Mutational study of a nanobody modelled against a PIN-family toxin

The starting design was a 118-residue nanobody that sat against a largely helical surface of its target, a putative PIN-family toxin component of a toxin-antitoxin system from a Lentisphaeria bacterium. All structures and changes in binding described here were computed, and none was measured. Residues are numbered sequentially along each chain, without an antibody numbering scheme.

Target sequence: MMFYAVIDTNVLVSALLNINSNPGIVLCSVFNGQTTPLINTDILAEYREVLARKKFHFPKETVDIILKRLENSSLKTEEIPAEFPEVSDPKDRCFFAVTMAARQTEEALLITGNIRHFPQQPFVVTPAQFVEMLHNRA

Starting nanobody sequence: EVQLVESGGGLVQPGGSLRLSCAASGYAVSNAIMGWYRQAPGKGREFVAAIFPGGGTDYADSVKGRFTISRDNSKNTVYLQMNSLRAEDTAVYYCAALVFEGGVKLYWGQGTQVTVSS

A model of the two together, with the target as the first chain:
């Protein structure tokens, strides 16, 4: 069974720092075709900006290859043009809005390590929770 | 130590074909993201193709439909089949491996020259 998920940028950062971590397993599920990432132009732009930060020391070629794979694997989903005042950070609003738009047609998830930044919903999950979902479908 | 050795480059006429090989040691190609880059004189290094652990592949728009990346896990080798070669494909081709050893690390081969000329 296929999962559809919006992936918070910090999950990608953590995955590239340690692929054997729960975030790493999330990213590998995209590589393996188990998870279809949901993105829009703004999310992709944030991925590129954050992953290119000098403090992470990720080679540019590495970032480009990963982001090309994510983009080519993705369903592009436009934001719902709605206000989510309960999500205070504008970047988090974008992730939540894309998730809500995708949920009109799919059982989309939002995967984030910062679960407290979002409304308490069963579709907002941590990497650890998502990994458990992957194992339960095995 | 991860090492990558390219071979198969050479001189070919426009419209011709070549197959590049990248023999890897020190890491299983099935567990890495393997790729090909190229560099023409006076230009930066350009992405060509990649193959992922799950078998997915990505290509630069300029080579899509003409080049095919593949791997043979039993030989720990990655290939680039290049068809319908054009003068603008002339470059040094580099094998790349994105290897996960704690964090992500990028390894390069020495490069193999491909020259497309009549």
């Amino acid at each position: 069974m296929m999962f559809y998920a919006v992936i918070d940028t910090n999950v990608l950062v953590s995955a590239l720092l340690n692929i054997n971590s729960n975030p790493g397993i999330v990213l590998c599920s995209v590589f393996n075709g188990q998870t279809t990432p949901l993105i829009n132009t703004d999310i992709l732009a944030e991925y590129r900006e954050v992953l290119a930060r000098k403090k992470f020391h990720f080679p540019k070629e590495t970032v480009d290859i990963i982001l090309k794979r994510l983009e080519n694997s993705s369903l592009k989903t436009e934001e719902i043009p709605a206000e989510f005042p309960e999500v205070s950070d504008p970047k988090d609003r974008c992730f939540f809005a894309v998730t809500m738009a995708a949920r009109q047609t799919e059982e989309a998830l939002l995967i984030t390590g910062n679960i407290r930044h979002f409304p308490q919903q069963p579709f907002v999950v941590t990497p650890a929770q998502f990994v458990e979902m992957l194992h339960n479908r095995a | 130590e991860v090492q990558l050795v390219e071979s198969g480059g050479g001189l070919v006429q426009p419209g011709g074909s070549l197959r590049l090989s990248c023999a890897a040691s020190g890491y299983a190609v099935s567990n890495a993201i393997m790729g090909w880059y190229r560099q023409a004189p006076g230009k930066g290094r350009e992405f060509v193709a990649a193959i992922f652990p799950g078998g997915g592949t990505d290509y630069a728009d300029s080579v899509k439909g003409r080049f095919t990346i593949s791997r043979d896990n039993s030989k720990n080798t990655v290939y680039l089949q290049m068809n319908s070669l054009r003068a603008e494909d002339t470059a040094v081709y580099y094998c790349a491996a994105l290897v996960f050893e704690g964090g992500v690390k990028l390894y390069w081969g020495q490069g193999t020259q491909v020259t497309v000329s009549s």

The nanobody's Ile33, Phe47, Ala50, Phe52 and Leu98 gathered around target Ile65, with Ile33 and Phe52 also reaching target Phe31. On one side, its Tyr37, Leu106 and Trp108 lay against target Glu61, and on the other its Asp58 met target Lys68, Arg69 and Asn72. In CDR3, Phe100 rested on target Ile19. Each design was made from the best one so far, termed the parent sequence.

Relative to the starting sequence, D58H/G103P greatly weakened the predicted association with the target. In CDR2, Asp58 had formed a salt bridge with target Arg69. His58 kept the hydrogen bond to target Asn72 but lost this bridge, and the nanobody's Phe47 lost contact with target Lys68. Pro103 in CDR3 only grazed the target, as glycine had. Either the lost charge or a stiffer loop could have been responsible, and neither mutation was kept.

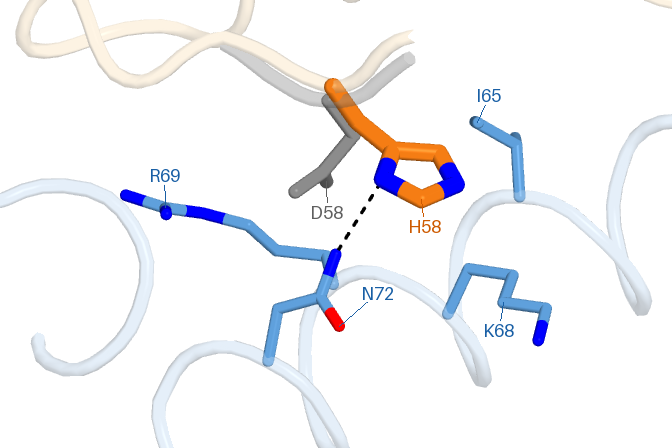
D58H near target Ile65, Lys68, Arg69 and Asn72, with the old side chain in gray, the new one in orange and target residues in blue. Only one of the repeated predictions is pictured each time, with dashes for its possible hydrogen bonds; only those that persist from model to model count as bonds in the text.

The I33E/L106F design was predicted to bind far more loosely than the parent sequence. Ile33 in CDR1 had covered target Phe31 and Ile65, while Leu106 in CDR3 had lain against target Pro59 and Glu61. The variant could not be placed reliably on the target. Burying a carboxylate against hydrophobic residues was a plausible cost, although the bulkier Phe106 may also have contributed.

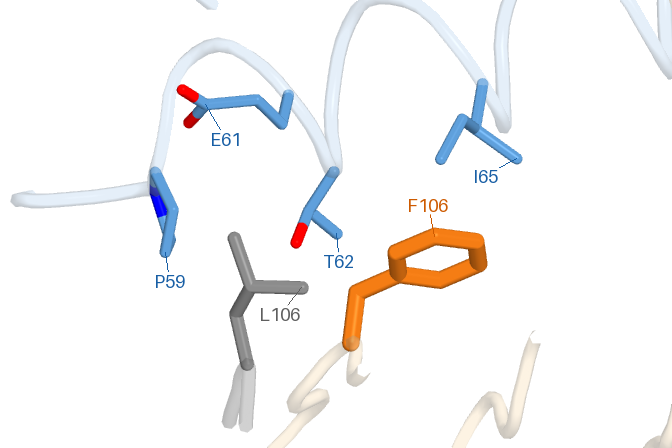
L106F beside target Pro59, Glu61, Thr62 and Ile65.

F52Y/D58G made the modelled interaction stronger. Tyr52 retained the contacts of phenylalanine with target Phe31 and Arg69, and exchanged packing on Ile65 for hydrogen bonds to the backbone of Ile65 and Arg69. Gly58 gave up the salt bridge, but elsewhere in CDR2, Pro53 now met target Phe31, and the backbones of Gly54 and Thr57 bonded to target Phe31 and Asn72, respectively. The added hydroxyl and smaller residue 58 together may have let the loop settle closer, outweighing some lost CDR3 contacts. This design became the parent sequence.

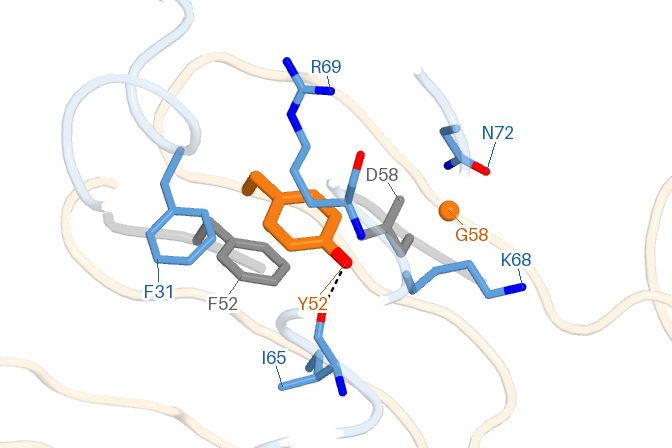
F52Y/D58G with target Phe31, Ile65, Lys68, Arg69 and Asn72.

With G103L applied, predicted binding was essentially maintained. Gly103 had only brushed target Ile19, and leucine found no lasting contact. The extra hydrophobic bulk apparently had nothing to cover, and the parent sequence was retained.

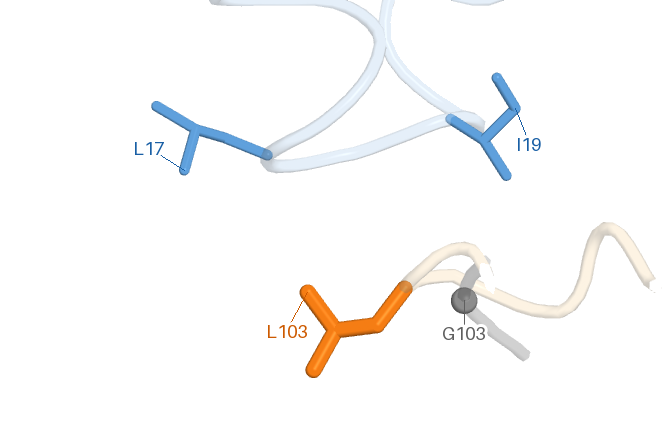
G103L near target Leu17 and Ile19.

Relative to the parent sequence, Y52S/F100Y sharply weakened the computed association. Serine was too short to replace the Tyr52 ring between target Phe31 and Arg69, while Tyr100 added a hydroxyl where phenylalanine had contacted hydrophobic target Ile19 and Phe31. No dependable binding arrangement emerged, and the two effects could not be separated.

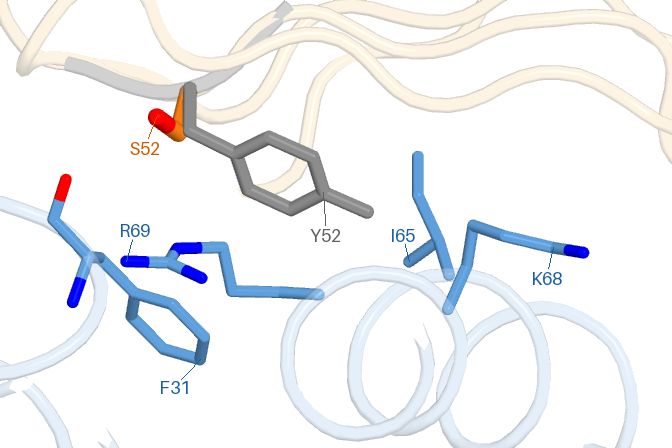
Y52S, laid onto the parent's pose, with target Phe31, Ile65, Lys68 and Arg69.

The L106T design was expected to bind much more loosely. Leu106 had packed against target Glu61, and with threonine the nanobody had no well-defined position on the target. This single mutation suggested that a shorter, more polar, β-branched residue could not replace leucine in covering the glutamate or supporting CDR3.

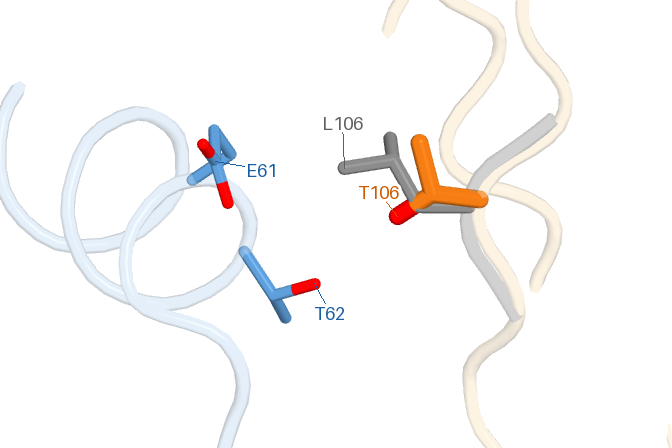
L106T, laid onto the parent's pose, beside target Glu61 and Thr62.

G58D/G103P made the predicted interaction weaker. Asp58 regained its salt bridge with target Arg69 and its hydrogen bond to Asn72, while Pro103 only skimmed the target. However, hydrogen bonds were lost between the nanobody's Tyr52, Thr57 and Tyr59 and target Arg69, Asn72 and Lys68, respectively. A side chain at position 58 may have held CDR2 away from the helix, but proline, present in both unfavorable designs that altered this position, could also have been the cause.

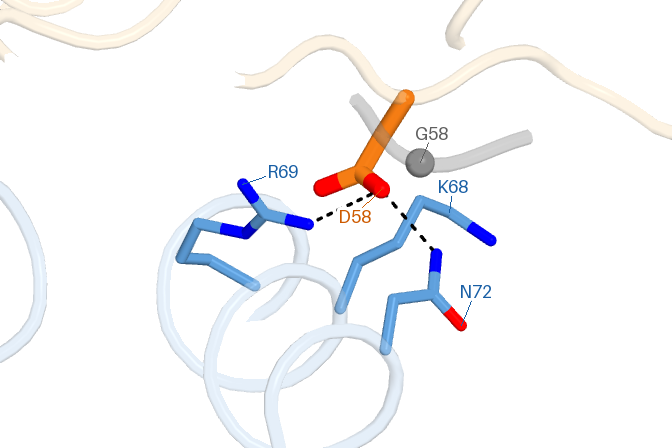
G58D with target Lys68, Arg69 and Asn72.

With P53Q applied, computed binding was greatly reduced. Pro53 had rested on target Phe31, and the glutamine variant gave no reliable complex. Proline probably offered both a compact nonpolar surface and a backbone constraint that positioned the neighboring Tyr52 and Gly54.

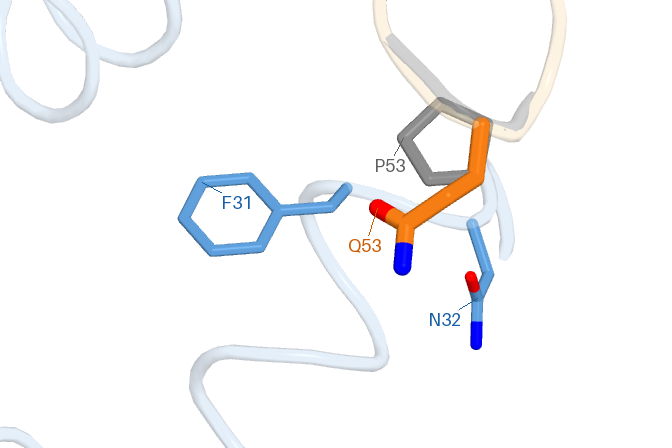
P53Q, laid onto the parent's pose, near target Phe31 and Asn32.

P53I/G103N likewise weakened the modelled association severely, leaving the nanobody's placement uncertain. Isoleucine kept a nonpolar side chain at the position facing target Phe31, which suggested that hydrophobicity could not substitute for proline's shape. The accompanying replacement of the peripheral Gly103 made that inference tentative.

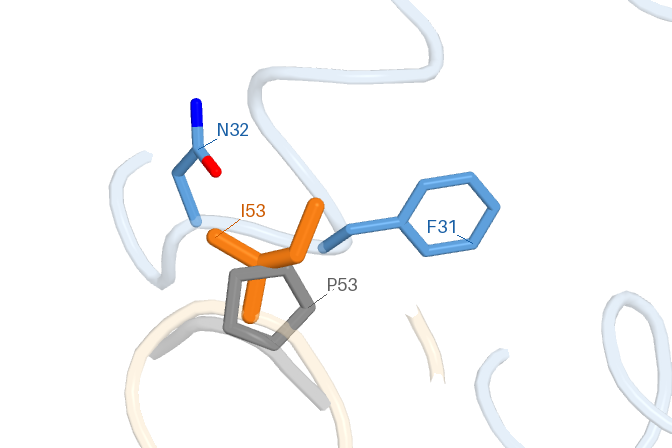
P53I, laid onto the parent's pose, near target Phe31 and Asn32.

The T57N/L106Y design was predicted to bind far more loosely, and no convincing complex was obtained. Thr57 had bonded to target Asn72 through its backbone, which asparagine could in principle also do. Tyr106 put a large ring where leucine had met target Glu61. Together with the phenylalanine and threonine variants, this pointed to a close requirement for leucine's shape, although only threonine was tested alone.

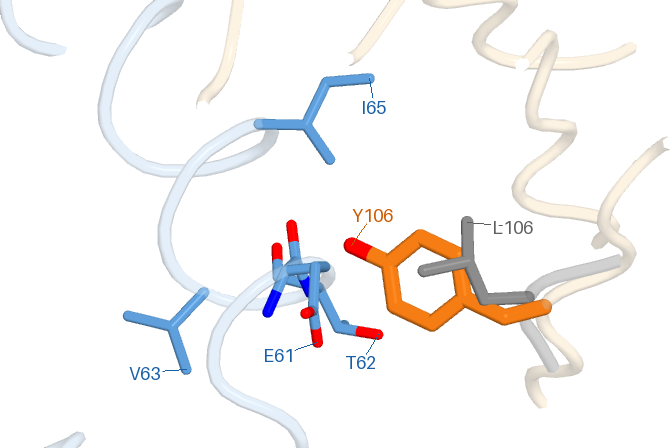
L106Y, laid onto the parent's pose, with target Glu61, Thr62, Val63 and Ile65.

Relative to the parent sequence, P53G/L98D made the computed interaction much weaker. Glycine removed the proline ring from target Phe31, and aspartate introduced a charge where Leu98 of CDR3 had packed against target Thr62 and Ile66. Either loss of nonpolar contact might explain why no trustworthy placement was found.

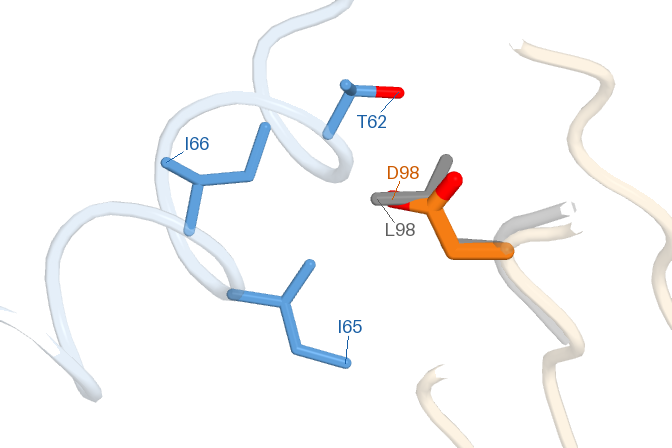
L98D, laid onto the parent's pose, with target Thr62, Ile65 and Ile66.

With I33F/F100Y applied, binding was expected to be greatly reduced, and the orientation of the nanobody was unresolved. Phe33 may have crowded the space that isoleucine had filled against target Phe31 and Ile65, or the Tyr100 hydroxyl may have been ill suited to target Ile19 and Phe31. Neither position was ever mutated alone.

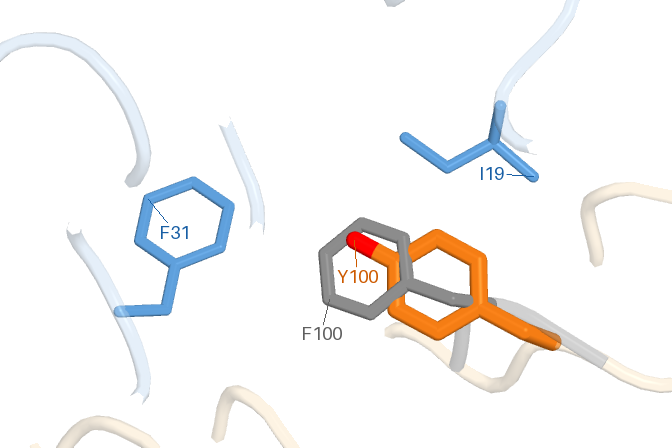
F100Y, laid onto the parent's pose, beside target Ile19 and Phe31.

G35D/Y52L did not appreciably alter the predicted strength of association, but the nanobody adopted a different pose. Gly35 in CDR1 had scarcely reached target Ile65, whereas Asp35 formed a salt bridge with target Arg69. Leu52 lacked the hydrogen bonds of tyrosine and lay against target Cys28, Phe31 and Asn32. The new contacts appeared to compensate for the old, so this was no evidence that leucine suited the original pose. The parent sequence was retained.

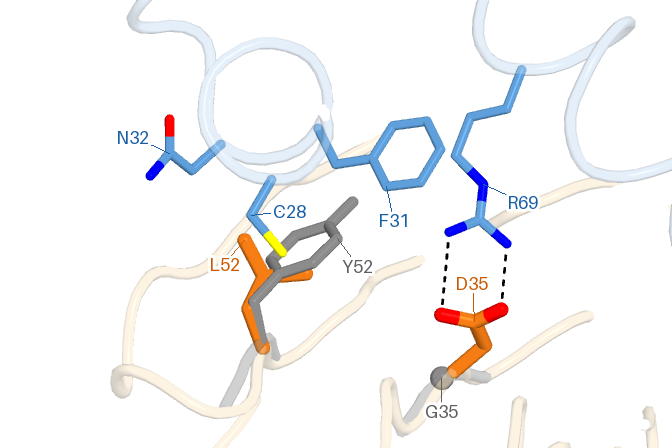
G35D/Y52L with target Cys28, Phe31, Asn32 and Arg69, the parent being laid onto the new pose.

The L98G design was predicted to bind much more loosely. Glycine removed the side chain that had covered target Thr62 and Ile66, and the complex could no longer be modelled with confidence. As with aspartate, the likely cost was lost hydrophobic packing, and here the effect could be assigned to position 98 alone.

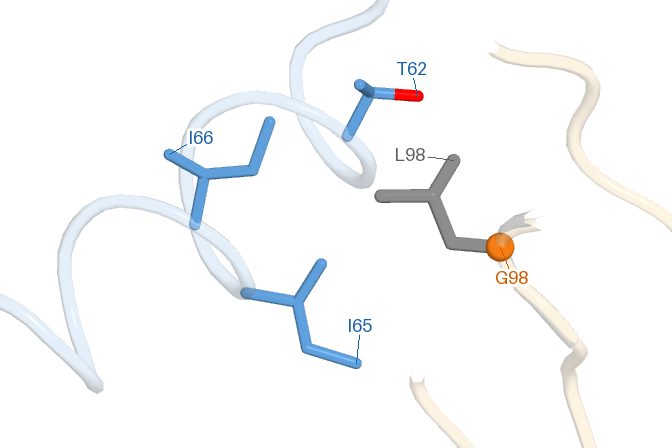
L98G, laid onto the parent's pose, with target Thr62, Ile65 and Ile66.

Relative to the parent sequence, G56E made the modelled interaction stronger. Gly56 in CDR2 had made no persistent contact, whereas Glu56 packed against target Arg69. Its negative charge may have suited this basic stretch of helix, although no salt bridge was seen. The mutation was kept.

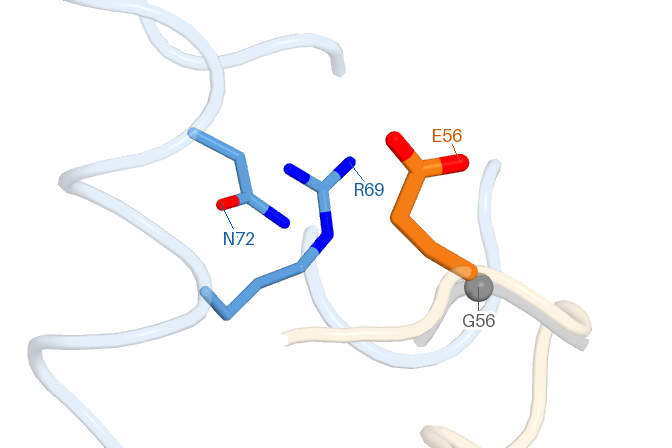
G56E near target Arg69 and Asn72.

The best design overall therefore carried F52Y/G56E/D58G, all in CDR2. It had a confidently modelled interface and was predicted to bind far better than the starting design.

Best nanobody sequence: EVQLVESGGGLVQPGGSLRLSCAASGYAVSNAIMGWYRQAPGKGREFVAAIYPGGETGYADSVKGRFTISRDNSKNTVYLQMNSLRAEDTAVYYCAALVFEGGVKLYWGQGTQVTVSS

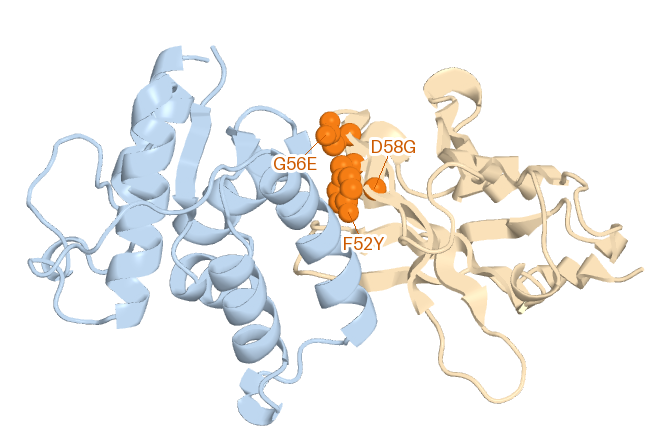
The whole final complex, with the target in pale blue, the nanobody in pale orange and side chains that differ from the start as orange spheres.

Taken together, the predictions favored a binder that covered the target's Ile19, Phe31, Thr62, Ile65 and Ile66 with well-fitted nonpolar side chains. On the nanobody, single mutations most clearly supported keeping Pro53 and Leu98 on this surface, and Leu106 against target Glu61. The evidence for Ile33 and Phe100 came only from paired mutations, and the framework contacts of Tyr37, Phe47 and Trp108 were not tested. Along target Lys68, Arg69 and Asn72, the models favored a close-lying CDR2 with hydrogen bonds involving the backbone, combining Tyr52 with Gly58 and placing Glu56 against Arg69.

The predictions argued against shrinking the nonpolar contact residues or making them polar and, less certainly, against enlarging positions 33 and 106 to aromatic rings or placing proline at 103. Added bulk at 103 brought no expected benefit, and designs that gained a salt bridge to target Arg69 while losing CDR2 hydrogen bonds were not predicted to bind better.